Engineer: How does a small helical binder hold on to a surface where oily side chains lie among charged ones, most of them positive? That is the problem at this site on PatD, the heterocyst frequency control protein of Cyanobacteriota.

The target sequence is: MSKDKILYIDSKPTRARMLPLLHFQQYQAFQQALEQLLQTITLADGQEAGLREGYQNVQLLFKRQISALSAEDFAPEHAPRWQSLQTEIYKQMRLLETDMMLLQASRSSATSQRRVLSVRDRLNTLIQYCEALLQL

The starting minibinder, 66 residues long, is: SDKETIKILKYEKKELSKIKNKYIEEYAKNFDSGNGPILEKKILGLADTIDSHEEKENYLKEKIAQ

Folding the sequences together gives this model.
Amino acid sequence: MSKDKILYIDSKPTRARMLPLLHFQQYQAFQQALEQLLQTITLADGQEAGLREGYQNVQLLFKRQISALSAEDFAPEHAPRWQSLQTEIYKQMRLLETDMMLLQASRSSATSQRRVLSVRDRLNTLIQYCEALLQL
Amino acid sequence: SDKETIKILKYEKKELSKIKNKYIEEYAKNFDSGNGPILEKKILGLADTIDSHEEKENYLKEKIAQ
Repeated sequence: MSKDKILYIDSKPTRARMLPLLHFQQYQAFQQALEQLLQTITLADGQEAGLREGYQNVQLLFKRQISALSAEDFAPEHAPRWQSLQTEIYKQMRLLETDMMLLQASRSSATSQRRVLSVRDRLNTLIQYCEALLQL
Repeated sequence: SDKETIKILKYEKKELSKIKNKYIEEYAKNFDSGNGPILEKKILGLADTIDSHEEKENYLKEKIAQ
């Protein structure tokens, strides 16, 4: 009977060249923009000017850099996982758009505060997907 | 009565929220469709009605609490 802990020598994460270095940097920049927007909405308590500017930056990075990425850039064994996460990011970005639209249409402070929480939850979800992608 | 009106407002908010969420889900699906502006109008219109119901409900609850 062997208690072979050899089965658990995990941890060569540098072998995971799942993402080309350039694409890794693009997801890092996207995640940083999401984190900055999250900080802005948390501190500004819904101040529209700062929020719109941060949201436009997130949209620009997504449209110009993230949405242009292709499964062909990934190792075949990792491409399905990447595609699943990328598809979820697309969906969450569309949902973020509705969250921001509803926040801007808010008529009361109570409604605005509730919708700020929805935007924060959405941003945290997006950040988590970026973290998962950066760990592939 | 005010209590009965509150019940109606709650019911209507719930049903309108279901419809709004269906439009939001459609908006979020894989979209190159040209229906975006139409869905935005429907979502905003429903949200406005729901908010109005909530404001009236809160007013009536405060009135009863006094």

Analyst: Every structure and every verdict on binding here is a prediction from a modelled interface, not a measurement. On the binder's first helix, I24 rests on target T98, Y27 on R94, E97 and T98, and A28 on L95, while F31 in the following loop lies against R94. On its second helix, E40, I43 and L44 gather around target M101, and D48, D51, E54 and E55 pair with target arginines.

Engineer: The first trial is D51->K in the binder. How does it fare?

Analyst: Predicted affinity is far lower. D51 forms a salt bridge with target R115, and with lysine the model finds no reliable binding arrangement. Facing an arginine with another positive charge probably turns attraction into repulsion.

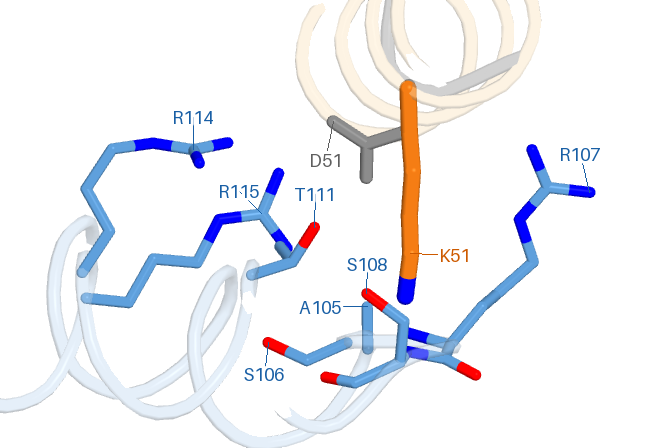
D51->K laid onto the earlier design's pose near target R107, R114 and R115, with the old side chain gray, the new one orange and target residues blue. Throughout, dashed lines are the polar contacts of just the one model drawn; the text counts only contacts that most of the models share.

Engineer: What about I24->H on the first helix?

Analyst: It underperforms badly in silico. Isoleucine sits against target T98, whereas the histidine variant cannot be placed with confidence. A flat, polar ring may be a poor substitute for a branched hydrocarbon here.

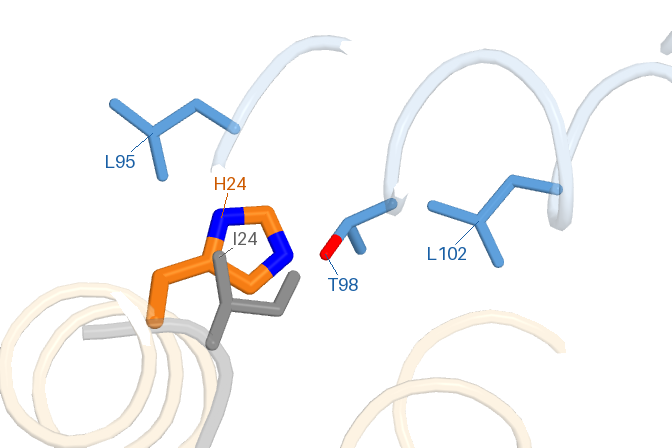
I24->H beside target L95, T98 and L102.

Engineer: And E54->F on the second helix?

Analyst: The modelled interaction gets weaker. Glutamate pairs with target R114, but phenylalanine finds no lasting partner. An aromatic ring can stack against arginine, yet nothing of the kind replaces the salt bridge here.

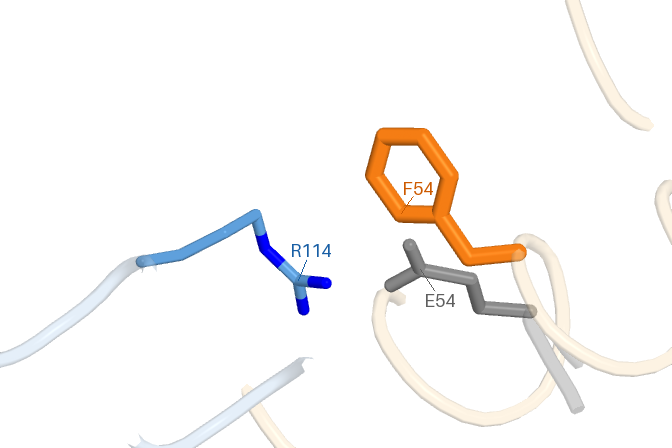
E54->F next to target R114.

Engineer: What does E54->W do at the same position?

Analyst: It is expected to hurt a great deal. The charge that pairs with target R114 is gone again, and now the whole complex is uncertain. Both results suggest that this position needs its carboxylate more than extra surface.

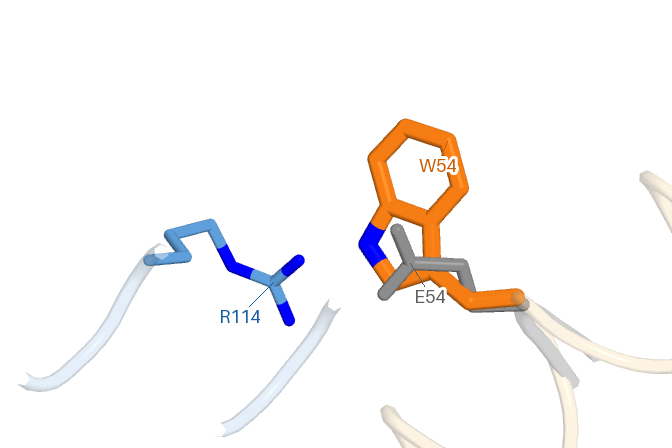
E54->W laid onto the earlier design's pose, with target R114.

Engineer: How does E40->R compare with the starting design?

Analyst: Predicted affinity is higher. E40 lies against target M101 but also close to the negative E97. Arginine keeps the methionine contact and forms a salt bridge with E97, so the gain plausibly comes from replacing repulsion with attraction. This becomes the best design so far.

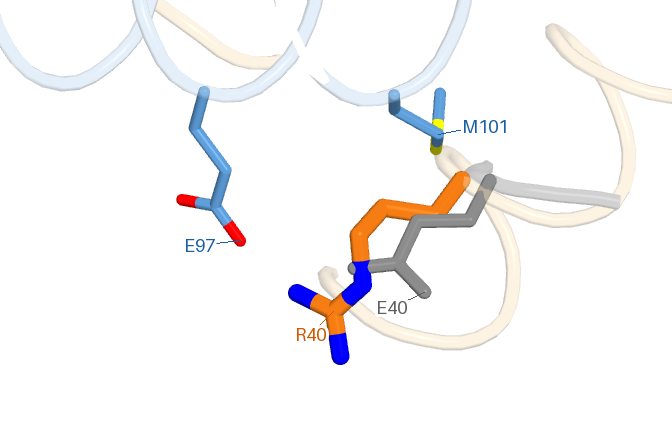
E40->R with target E97 and M101.

Engineer: With R40 carried forward, what happens with E54->Q and E55->T together?

Analyst: That variant is much less likely to bind, by the model. The salt bridges from E54 to target R114 and from E55 to target R107 both disappear, and neither replacement holds a contact. Polarity without charge seems insufficient, though the cost cannot be divided between the edits.

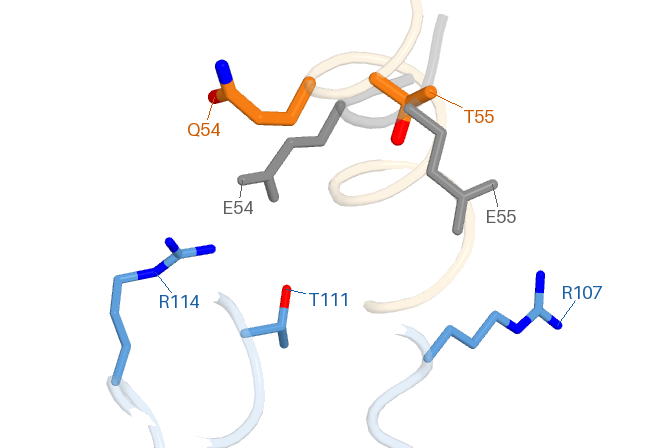
E54->Q and E55->T near target R107, T111 and R114.

Engineer: What is the result for D48->L?

Analyst: The modelled interaction gets much weaker. Aspartate pairs with R107, in a target loop, while leucine only grazes that residue and A105. A hydrophobic side chain in this polar setting may find too little to bury itself against.

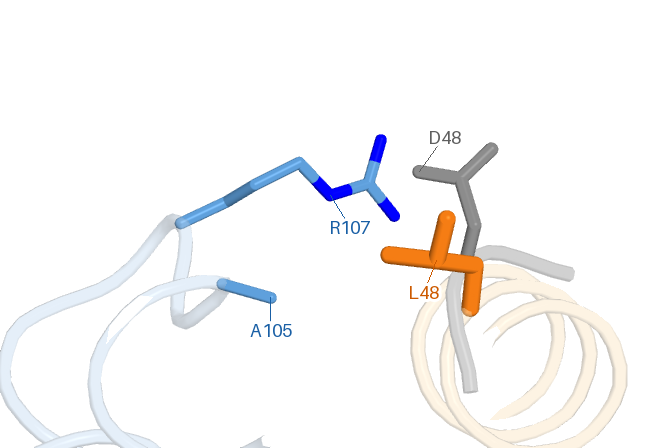
D48->L beside target A105 and R107.

Engineer: Suppose R40->V comes with E54->A.

Analyst: The pair falls far below the best design so far in silico. Valine still touches target M101 but cannot pair with E97, and alanine gives up the bridge to R114. Binder I43 also loses its hold on M101. The missing charge pairs are a likely cause, but neither edit is isolated.

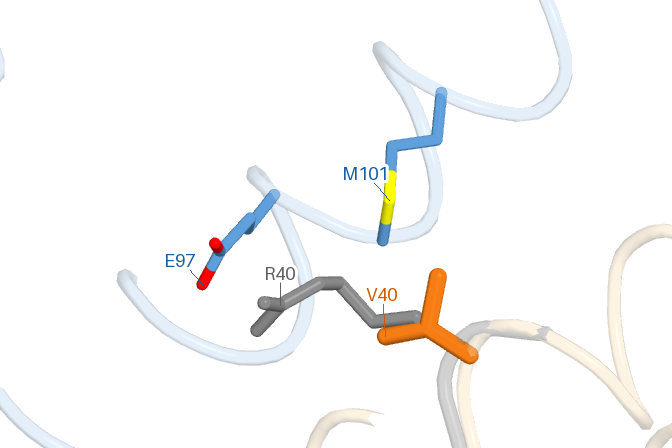
R40->V with target E97 and M101.

Engineer: Back on the first helix, how does A28->E do?

Analyst: Predicted affinity drops sharply. Alanine's methyl group nestles against target L95, and the glutamate variant has no dependable docked structure. A longer, charged side chain probably fits poorly against that leucine.

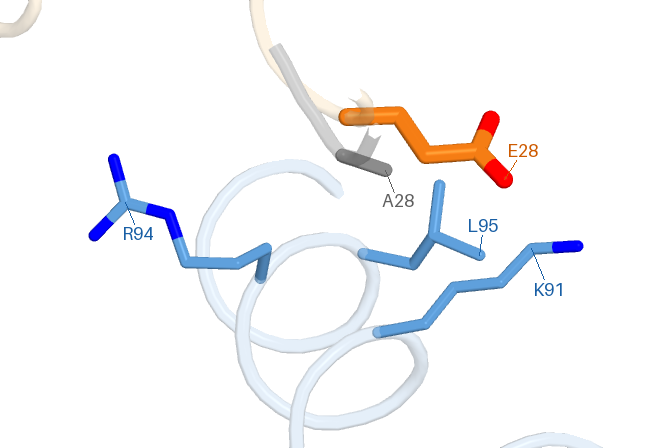
A28->E near target K91, R94 and L95.

Engineer: And the edit L44->F?

Analyst: By the model, binding becomes far less likely. Leucine rests on target M101, while phenylalanine leaves the binder's placement unresolved. Both are hydrophobic, so the ring's size or shape is the likelier problem.

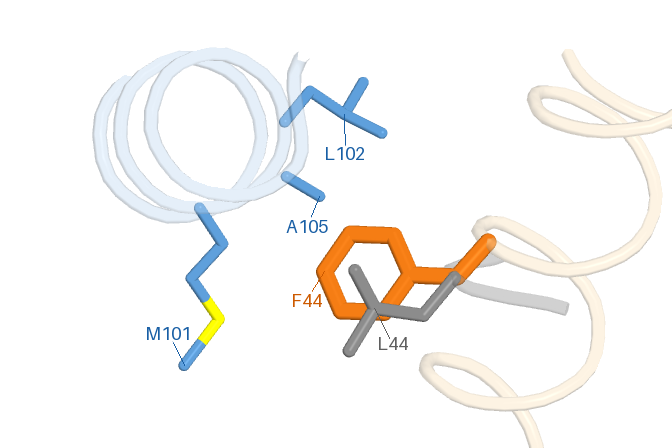
L44->F beside target M101, L102 and A105.

Engineer: Another trial combines D32->L in the loop with L44->I. What comes of it?

Analyst: It underperforms by a wide margin in silico. Binder position 32 has no stable contact with the target before or after, and isoleucine meets target M101 as leucine does. The contacts don't explain the loss, and either edit could be responsible.

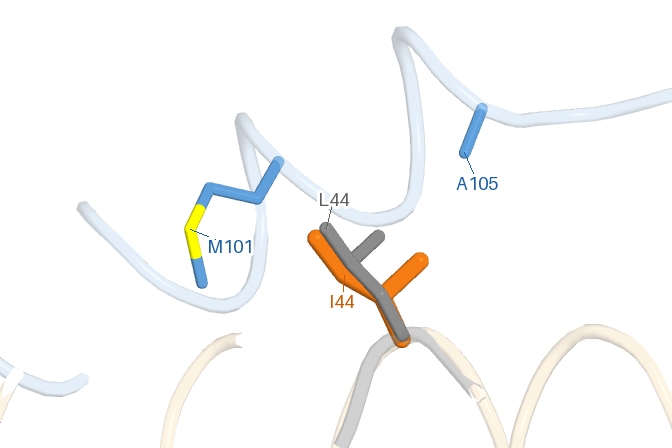
L44->I with target M101 and A105.

Engineer: What does Y27->K change?

Analyst: It is expected to hurt. Tyrosine lies across target R94, E97 and T98, with a hydrogen bond to E97 and a backbone hydrogen bond to R94. Lysine keeps none of these and brings a positive charge close to R94. Lost packing and added repulsion may both contribute.

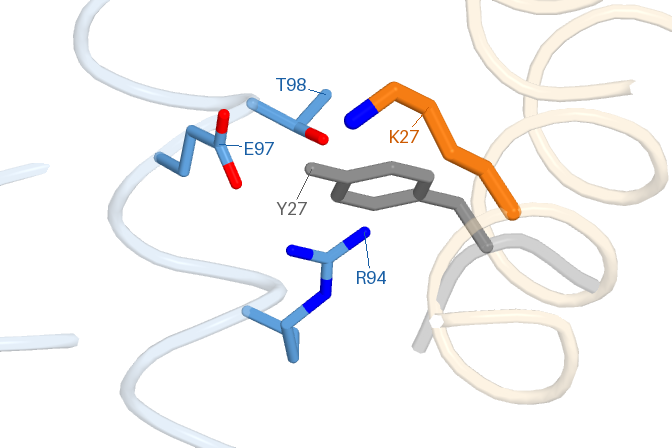
Y27->K near target R94, E97 and T98.

Engineer: How about K29->T, further along that helix?

Analyst: The modelled interaction gets stronger. K29 has no persistent target contact, and threonine just brushes target K91, which alone explains little. Removing a positive charge near that lysine may be what helps. T29 joins R40 in the best design so far.

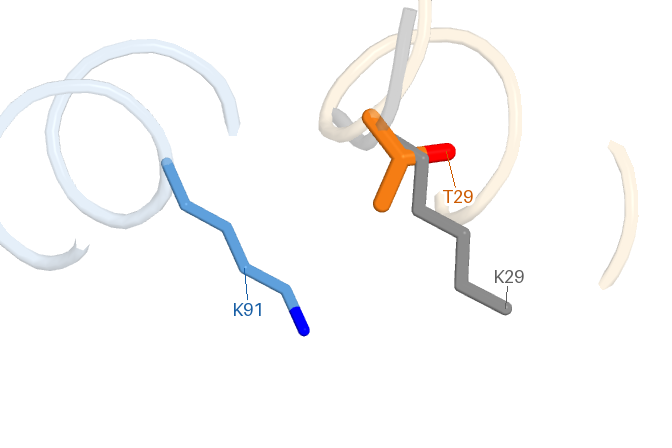
K29->T next to target K91.

Engineer: On that design, what do Y27->F and T49->V do?

Analyst: Predicted affinity is about the same, so neither edit is kept. Phenylalanine preserves the packing on target R94, E97 and T98 and the backbone hydrogen bond to R94, but lacks the other hydrogen bonds that tyrosine makes here to R94 and E97. Position 49 has no regular partner either way. Elsewhere, binder K20 is no longer near target R115, and I43 leaves target L102. Set beside the lysine result, this suggests that the ring at 27 matters more than its hydroxyl.

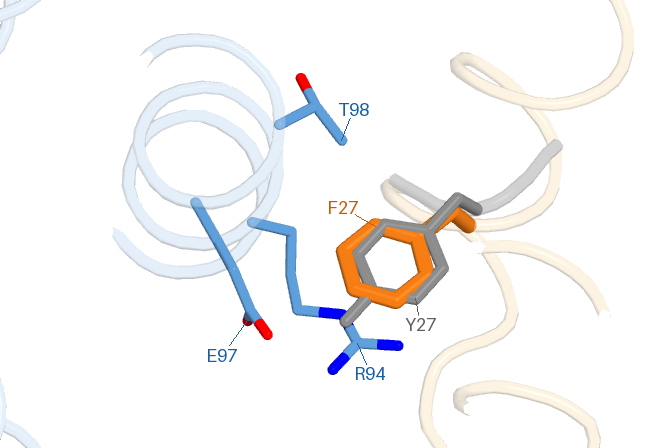
Y27->F with target R94, E97 and T98.

Engineer: What does D48->L give with T29 in place?

Analyst: Again, predicted affinity is far lower. The salt bridge to target R107 gives way to glancing contact with A105 and R107. Binder I24 also comes off target T98 and I43 off L102, while K20 is no longer close to the like charge of target R115. Leucine appears unsuitable in both backgrounds.

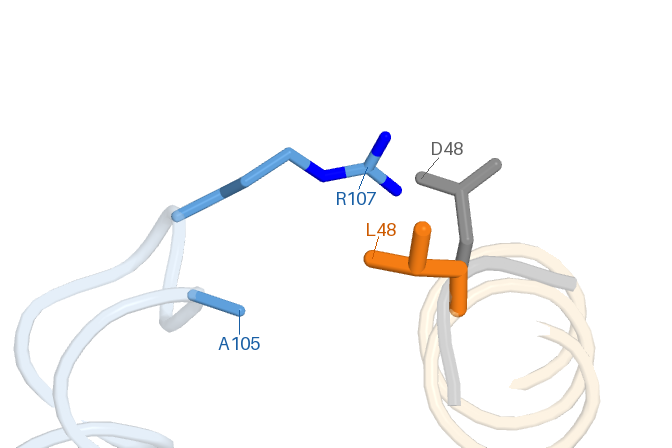
D48->L near target A105 and R107.

Engineer: And A28->Q?

Analyst: It is expected to hurt severely. Where alanine fits against target L95, glutamine yields no trustworthy complex. Because glutamine is neutral, charge alone cannot account for both results at this position. Size or polarity is the more likely shared cause.

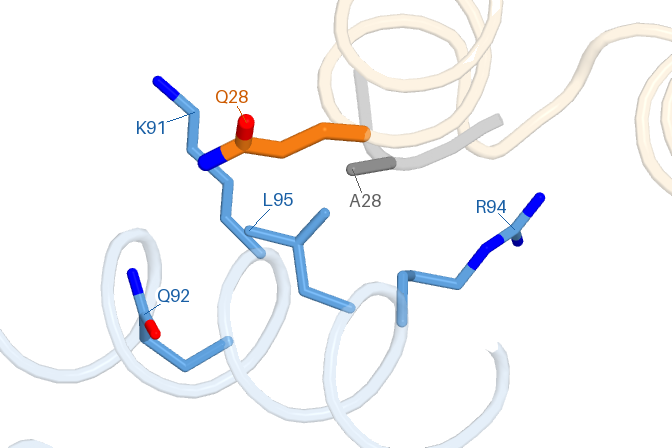
A28->Q among target K91, Q92, R94 and L95.

Engineer: How does F31->I fare together with D48->K?

Analyst: The combination outperforms the best design so far in silico, and both edits are carried forward. Binder position 31 shifts its packing from target R94 to Y90, and T29 now settles against K91. K48 gives up the bridge to target R107 and gains no stable contact. Binder I24 and I43 lose their contacts with T98 and L102, respectively, and K20 no longer sits near R115.

Better packing around the binder's loop may outweigh the losses, but neither edit can take the credit alone. The bridge from position 48 is evidently dispensable in this setting, so its loss may not be the whole reason that leucine does poorly there.

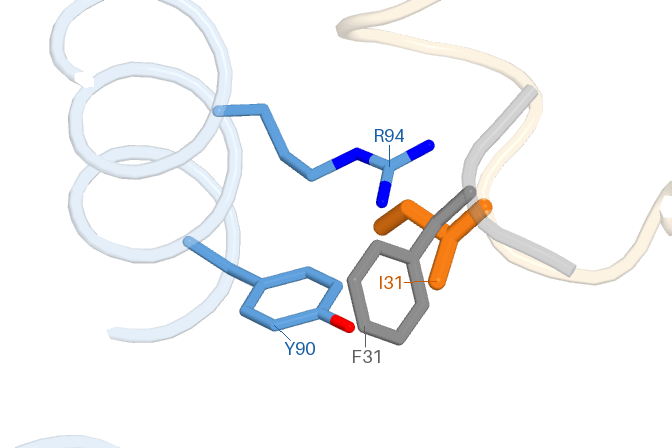
F31->I beside target Y90 and R94.

Engineer: What follows from I31->F with S33->D?

Analyst: The modelled interaction is essentially unchanged, and these edits are not kept. Phenylalanine now rests on target Y90, as isoleucine does. D33, unlike the serine, just reaches target R94, and binder N30 gains a backbone hydrogen bond to that arginine. Either hydrophobic residue seems acceptable at 31, although the second edit could mask a difference.

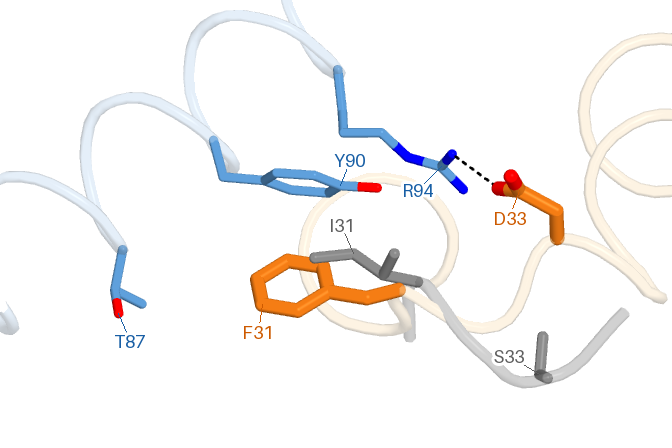
I31->F and S33->D near target T87, Y90 and R94.

Engineer: Which design ranks highest overall?

Analyst: The one carrying K29->T, F31->I, E40->R and D48->K. Its predicted affinity is far higher than that of the starting design, and its interface is modelled with confidence.

Its sequence is: SDKETIKILKYEKKELSKIKNKYIEEYATNIDSGNGPILRKKILGLAKTIDSHEEKENYLKEKIAQ

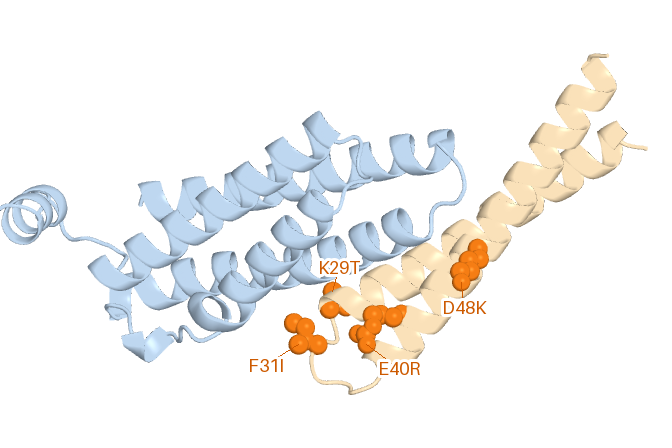
The whole final complex, with the target pale blue, the binder pale orange and the side chains that differ from the start as orange spheres.

Engineer: So what does this target want from a binder?

Analyst: The predictions favor closely fitted packing along the target's helix, flanked by matched charges. On the binder, that means an aromatic ring at 27 over target R94, E97 and T98, a small alanine at 28 against L95, and a hydrophobic residue at 31 on Y90. Near target K91, which also pairs with binder E25 in the final design, threonine is preferred to lysine at 29. Binder I43 and L44 cover target M101, and isoleucine is worth keeping at 24, even though its contact with T98 does not persist.

For charge, the predictions favor arginine at binder position 40, facing target E97, and acids at 51, 54 and 55, facing target R115, R114 and R107. The support for 55 comes only from its contact and a paired edit. Position 48 can be aspartate or, at least alongside the loop edits, lysine, but leucine is disfavored. The other things to avoid, by the model, are reversing or removing the charges at 51 and 54, histidine at 24, lysine at 27, a longer polar side chain at 28, and a bulky ring at 44.